User: The target is a DUF4907 domain-containing protein from Flavobacterium, possibly just one domain of it.

Target sequence: MKFIKIVVFFLLFISCENKEQYLVRSFKSNNGWGYTIAINDKIVIRQTVIPTVSKQMSFKSEADAMKVGNLVRDRIKQNLSPTIAKKDLILLKIAL

Starting nanobody, numbered sequentially: QVQLVESGGGLVQVGGSLRLSCVVSGSTFDNNIVGWYRQAPGKRREMVADILIGDATVYAGSVKGRFTISRDNAKKTSYLQMNNVKPEDTGVYYCRLLLDGAYWGQGTQVTVSS

A model of the two together, with the target as the first chain:
């Protein structure tokens, strides 16, 4: 009993280091799916259409929206561009 | 039609400062992601800085602490304040607006001389 409490206490100290929480969520749009990215509960990106597509098309599936959202989240965590190029959509196999 | 017009580029001495401006027309500006990118000769275009929704910022590691991105929503204008410039900051600087996709300006040359 006392040993378990000590271990939990150490884990809480380790968890207190400053780390931004990134959350990717999908949402239903008028004609498909979009995604948001929040940092510490504040939305920093809202994407309602597939990037680079001139027809203003939403993602055809929740899974496609999440694929692109996860890529953008990972990039901004690494101080990389949030811009999606056509090659990114091809590599992720996003339905157009 | 979305148009982005950069200005403020030119020649600047090492250690000096320069401010770039980008005026956006033909679209909404609020709640959009605006950024500055650059391309040195023989290199890929790379992010310098972006302002996300809610004014969260992302900076390339090579410019963090030296460059500041800002915007004035009333003027639909993005700014890049470049301080303590280095020779490696030489390149063409592009404004980018991220809406349904990326929209780019034509670029403005920044040349850092010793």
């Amino acid at each position: 009993m006392k040993f378990i409490k000590i271990v939990v206490f150490f884990l809480l100290f380790i968890s207190c280091e400053n780390k931004e929480q990134y959350l990717v969520r999908s949402f239903k749009s008028n004609n498909g799916w979009g995604y948001t990215i929040a940092i510490n509960d504040k939305i920093v990106i809202r994407q309602t259409v597939i990037p680079t597509v001139s027809k203003q098309m939403s993602f055809k599936s929740e899974a496609d929206a999440m694929k692109v959202g996860n890529l953008v989240r990972d990039r901004i965590k690494q101080n990389l561009s949030p811009t999606i190029a056509k090659k990114d959509l091809i590599l992720l196999k996003i339905a157009l | 039609q979305v148009q982005l017009v950069e200005s403020g580029g030119g020649l600047v001495q090492v250690g000096g400062s320069l401010r770039l401006s980008c005026v956006v027309s033909g679209s909404t500006f609020d709640n959009n992601i605006v950024g500055w990118y650059r391309q040195a000769p023989g290199k890929r275009r790379e992010m310098v800085a972006d302002i996300l929704i809610g004014d969260a910022t992302v900076y390339a590691g090579s410019v963090k602490g030296r460059f500041t991105i800002s915007r004035d929503n009333a003027k639909k204008t993005s700014y890049l304040q470049m301080n303590n410039v280095k020779p490696e900051d030489t390149g063409v600087y592009y404004c980018r607006l991220l809406l349904d996709g990326a929209y780019w300006g034509q670029g403005t040359q920044v040349t850092v001389s010793s």

Every structure and outcome here is a computed prediction, untested by experiment.

The first step combines I53L, Y59W and G101E in the binder. What happens?

Model: Together they are predicted to improve binding, and all three carry forward. In CDR2, L53 keeps the backbone hydrogen bond to target V44 and the nonpolar contacts with V44 and I45, while trading R46 for I43. Leucine may suit this hydrophobic strand better, but no mutation can be credited alone. W59 and E101 only graze the target, and CDR3 loses L98's packing against target T83 and D100's backbone bond to target T52.

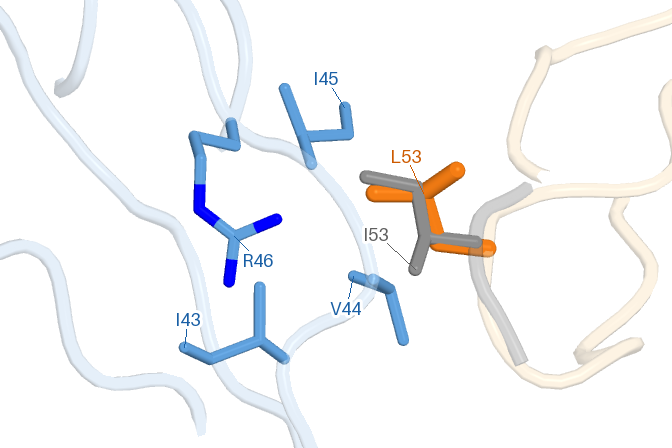
I53L beside target I43, V44, I45 and R46, with the old side chain gray, the new one orange and target residues blue. Here and below, any dashes link polar atoms that lie close in one sampled model; only those that persist from model to model count as bonds in the text.

User: What about D50L, L98V and L99N?

Model: This variant is expected to be a much weaker binder than the best design so far. Binder D50 rests against target P82, while L98 and L99 in CDR3 make only glancing contacts. The variant cannot be placed reliably on the target, so the responsible mutation is unclear.

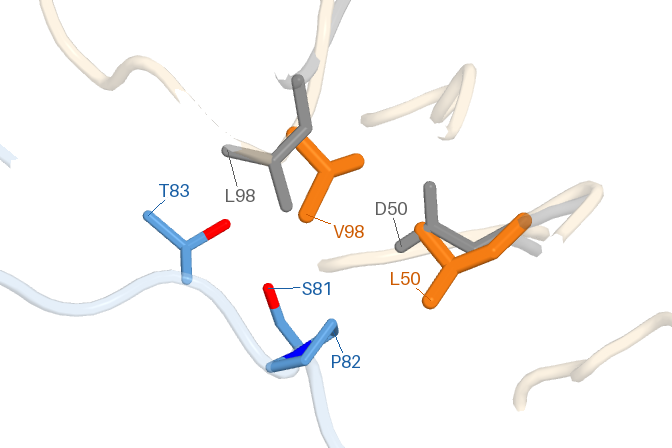
D50L and L98V with target S81, P82 and T83.

User: And R96T with L98Y and E101L?

Model: These are predicted to impair binding severely, leaving no dependable model of the complex. Binder R96 hydrogen-bonds to target T83, and threonine is probably too short to do the same. The other two CDR3 mutations, which add an aromatic ring and remove a charge, could also contribute.

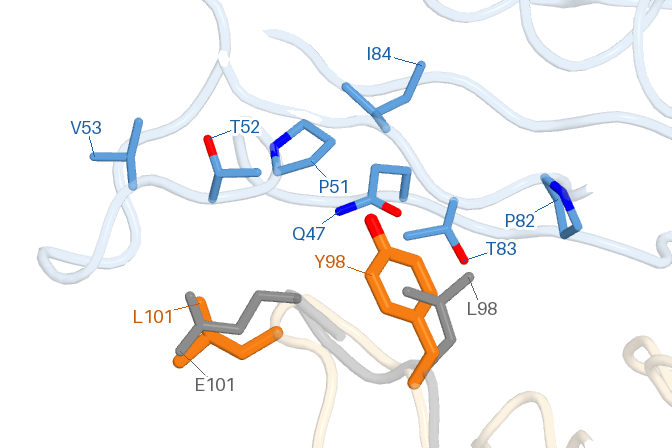
L98Y and E101L among target residues including P51, T52, P82 and T83.

User: What does W59F do?

Model: Predicted binding is essentially unchanged, and W59 stays. Either ring at this CDR2 position merely brushes target N79, which suggests that ring size matters little here.

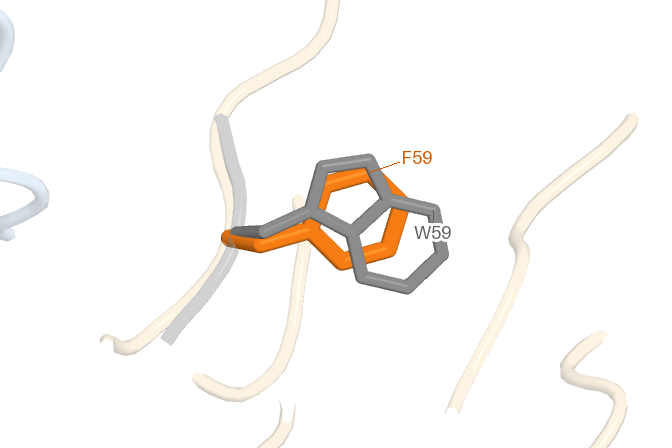
W59F, with no target residue near enough to be drawn.

User: How does L53V fare?

Model: It is expected to be a weaker binder. Valine keeps the backbone bond and side-chain contact with target V44 but no longer reaches I43 or I45. The shorter side chain apparently covers too little of the hydrophobic strand.

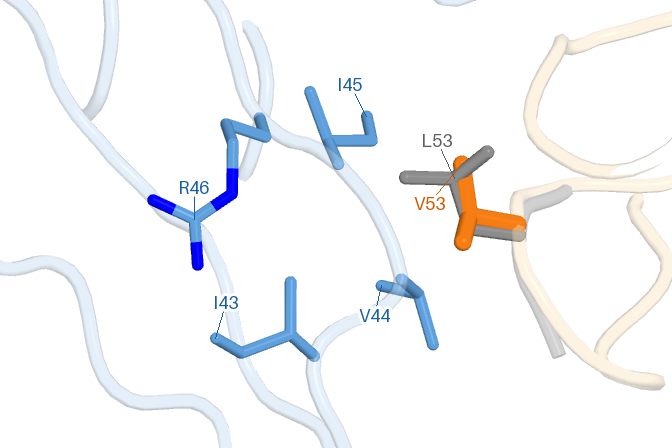
L53V beside target I43, V44, I45 and R46.

User: What about L98F by itself?

Model: The mutation is predicted to impair binding greatly, and the binder's placement becomes uncertain. Its L98 only skims target P82 and T83, so lost contacts hardly explain this. A rigid ring may be difficult to accommodate at this point in CDR3.

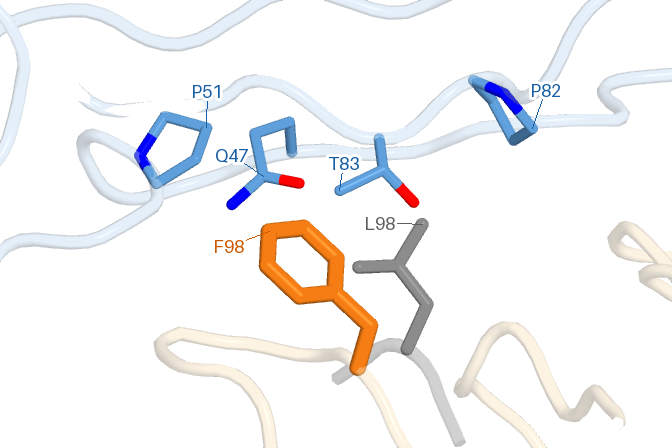
L98F with target Q47, P51, P82 and T83.

User: And L53H?

Model: A much weaker binder is expected, with no trustworthy bound arrangement. Leucine lies against target I43, V44 and I45. Histidine's polar ring is probably a poor partner for those purely hydrocarbon side chains.

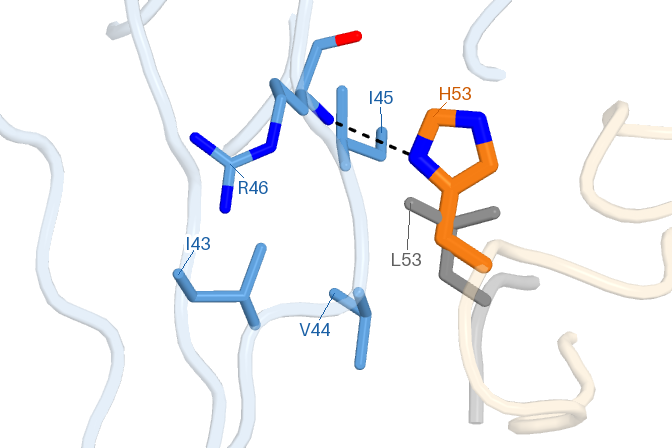
L53H beside target I43, V44, I45 and R46.

User: What comes of D50G, G54V and L98K together?

Model: They are predicted to impair binding sharply, and no convincing complex emerges. The binder loses the side chain that meets target P82, gains a branched residue where G54's backbone bonds to target K42, and takes on a positive charge in CDR3. Any of these could be costly.

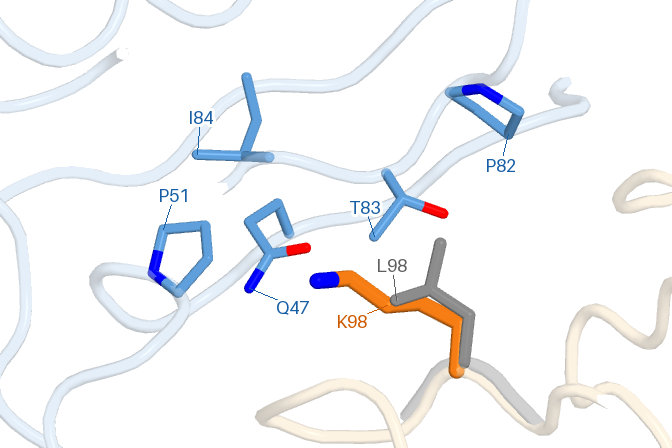
L98K, overlaid on the earlier design's pose, with target Q47, P51, P82, T83 and I84.

User: How about L52S?

Model: Expect a far weaker binder, one the prediction cannot position with confidence. L52 in CDR2 bridges target V44 on the strand and I76 on a helix. Small, polar serine would likely leave that hydrophobic space unfilled.

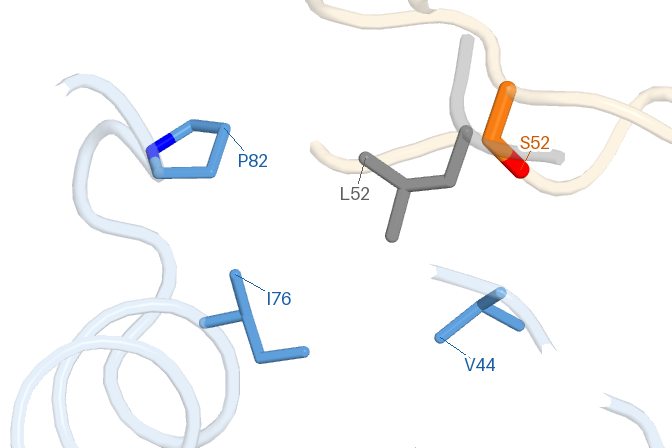
L52S, overlaid on the earlier design's pose, with target V44, I76 and P82.

User: What if the step is L53K, G54R and L98Q?

Model: The set is predicted to impair binding heavily, and the bound geometry is unresolved. It puts two positive charges in CDR2, where L53 meets hydrophobic residues and G54 bonds to the target's positively charged K42. Repulsion and lost nonpolar contact are plausible causes, though L98Q may share the blame.

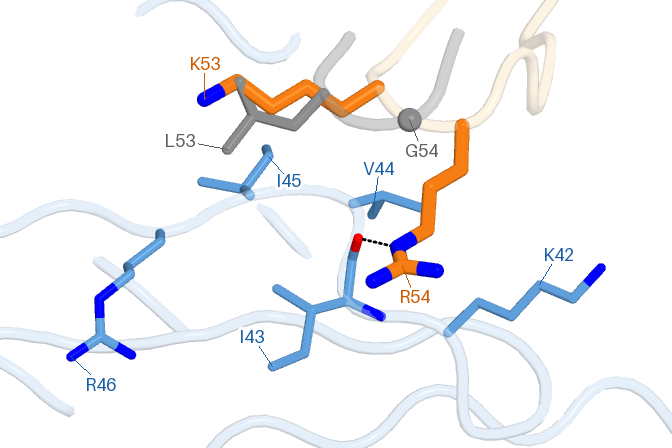
L53K and G54R along target K42, I43, V44, I45 and R46.

User: And G54D alone?

Model: It is expected to make a weaker binder. Aspartate touches target K42, but no salt bridge appears despite the opposite charges, and the backbone hydrogen bond to K42 is lost. Glycine may permit a backbone shape that this bond needs.

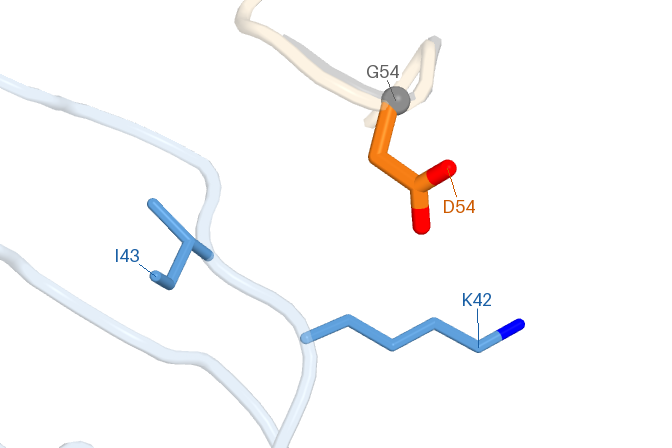
G54D next to target K42 and I43.

User: What does L52R do?

Model: It is predicted to impair binding drastically, with no reliable placement on the target. Arginine would bring a charge to where leucine meets target V44 and I76. Taken with the serine result, this suggests the site needs a nonpolar side chain.

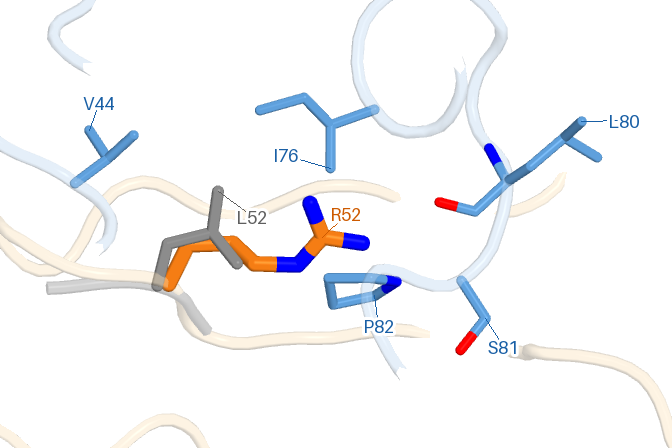
L52R, overlaid on the earlier design's pose, with target V44, I76, L80, S81 and P82.

User: How does V58P turn out?

Model: The prediction is for weaker binding. Binder V58 contacts target I76 and N79, whereas proline retains only N79. Losing the hydrophobic contact with the helix is a likely cost, and proline may also strain the binder's backbone.

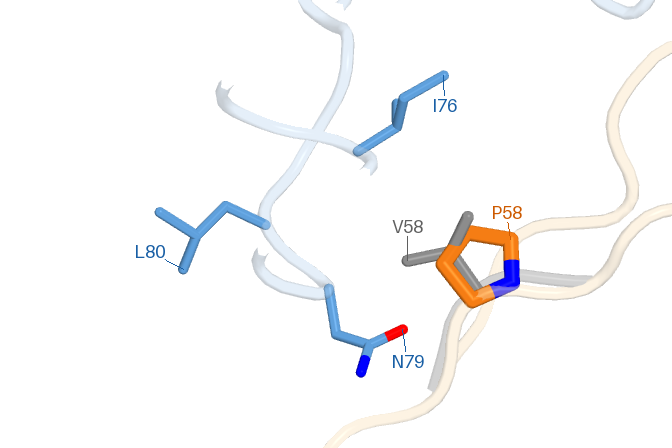
V58P with target I76, N79 and L80.

User: What about L53T?

Model: This is expected to be a much weaker binder, and its position on the target is uncertain. Threonine resembles valine in size but carries a hydroxyl. Since it fares worse than valine, polarity beside target I43, V44 and I45 probably adds to the cost of a short side chain.

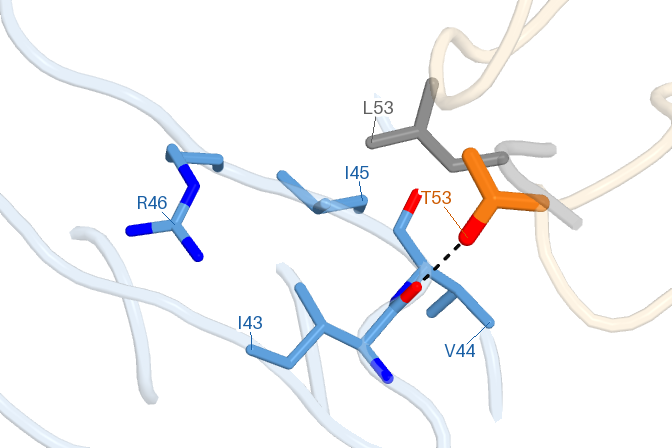
L53T beside target I43, V44, I45 and R46.

User: And L53T combined with L52Y and V58Y?

Model: The trio is predicted to impair binding strongly, giving no credible complex. Two tyrosines might crowd target V44 and I76, which the binder's L52 and V58 cover. But L53T already has a large effect alone, so this says little about them.

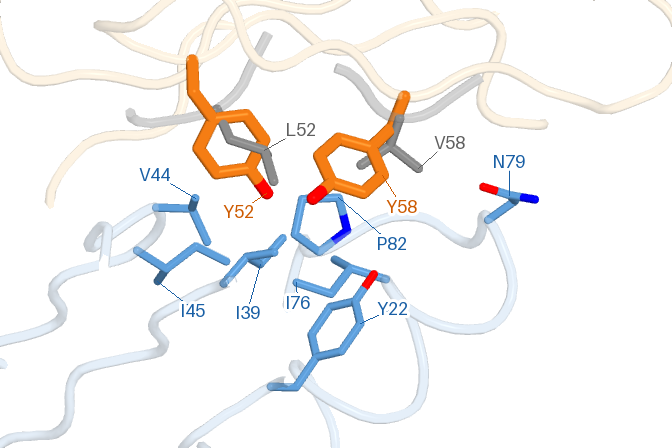
L52Y and V58Y, overlaid on the earlier design's pose, among target residues including V44, I76, N79 and P82.

User: What happens with V58L?

Model: It is expected to be a much stronger binder, and becomes the best design so far. Leucine keeps the contact with target I76 and gives up the one with N79, while the backbone of neighbouring binder W59 gains a hydrogen bond to N79. The longer side chain may fit the helix better and let that backbone settle into place.

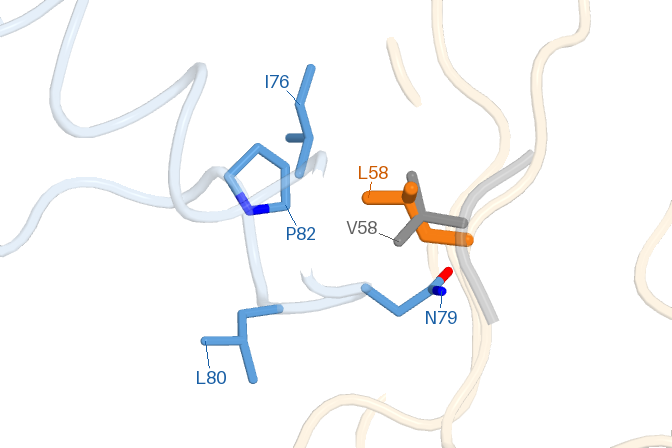
V58L with target I76, N79, L80 and P82.

User: How do L53F, L98R and Y103F fare on that design?

Model: They are predicted to impair binding considerably. F53 keeps target I43 and V44, including the backbone bond, but loses I45. R98 leaves target P82, where L98 now rests, and F103 lacks the hydroxyl that bonded to target K55.

The binder also shifts. Its A56, R96 and L99 gain packing contacts, while its M47 and D100 lose theirs with target L80 and V49. With so much moving, no single cause stands out.

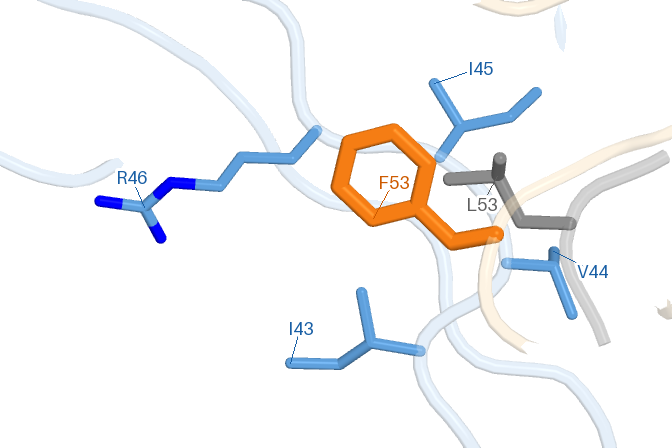
L53F beside target I43, V44, I45 and R46.

User: What about L99H?

Model: This mutation is predicted to improve binding and is carried forward. Binder L99 scarcely reaches target Q47, and histidine makes no consistent target contact. However, binder E101 now lies against target P51 and hydrogen-bonds to the backbone of T52. The benefit therefore seems indirect, perhaps through the shape of CDR3.

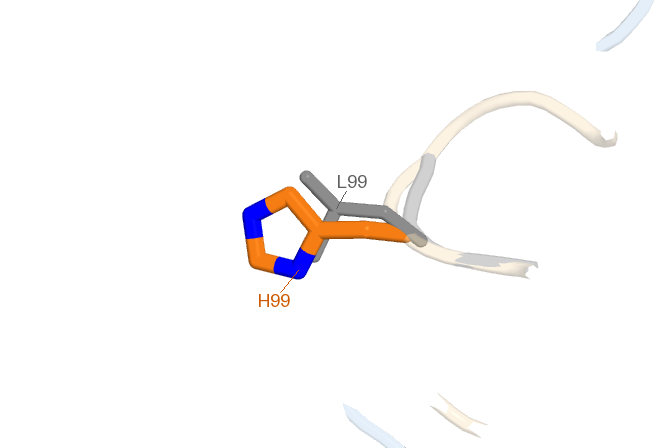
L99H, with no target residue near enough to be drawn.

User: And L53M with L98F and D100Q?

Model: A far weaker binder is expected, so none is kept. M53 holds target V44 and I45 but loses I43, and F98 leaves target P82. Q100 still hydrogen-bonds to target T48, and trades D100's bond with Q47 for bonds to the backbone of R46 and V49.

Binder L58 gains contact with P82, but D50 loses it, and E101 lets go of target P51 and T52. L98F is costly alone in an earlier design, so the other two mutations are hard to judge.

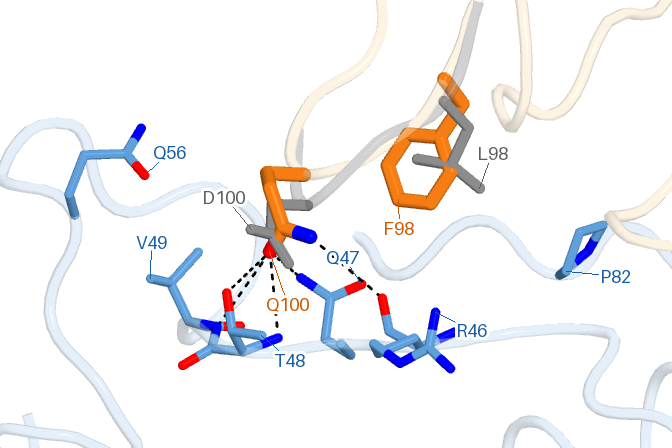
D100Q and L98F with target R46, Q47, T48, V49, Q56 and P82.

User: Which design is best overall?

Model: The one carrying I53L, V58L, Y59W, L99H and G101E. It is expected to be a much stronger binder than the starting nanobody, and its interface is modelled with confidence.

Final sequence: QVQLVESGGGLVQVGGSLRLSCVVSGSTFDNNIVGWYRQAPGKRREMVADILLGDATLWAGSVKGRFTISRDNAKKTSYLQMNNVKPEDTGVYYCRLLHDEAYWGQGTQVTVSS

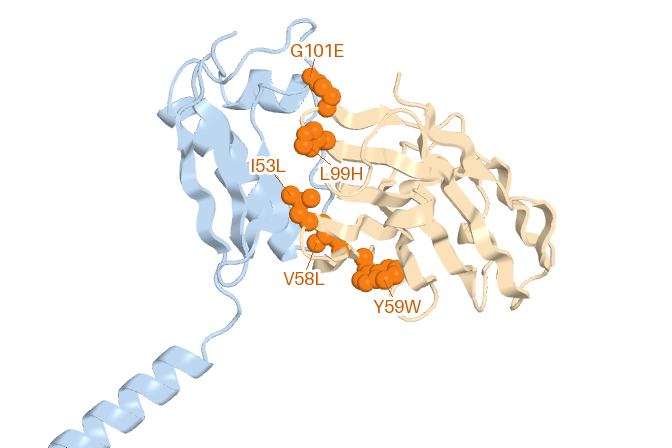
The final complex, with the target pale blue, the binder pale orange and side chains that differ from the start as orange spheres.

User: What does this target want from a binder?

Model: The predictions favor leucines at binder positions 52, 53 and 58, covering the target's I43, V44 and I45 strand and helix residue I76. Backbone hydrogen bonds accompany this hydrophobic patch, from binder 53 to target V44 and from binder 59 to target N79. Glycine is preferred to aspartate at binder 54, while tryptophan and phenylalanine serve about equally at 59.

The target's L80 to T83 loop meets binder M47, D50 and L98, with hydrogen bonds from Y37 and R96. Its Q47 to T52 stretch takes hydrogen bonds from binder D100 and E101, with histidine favored over leucine at 99. Of these, only positions 98 and 99 are varied alone, so the other preferences are less certain.

In the binder, the predictions argue against polar or charged residues at 52, short or polar ones at 53, and proline at 58. They also favor leaving L98 in place: every variant that replaces it is predicted to bind much more weakly, though only phenylalanine is tried by itself.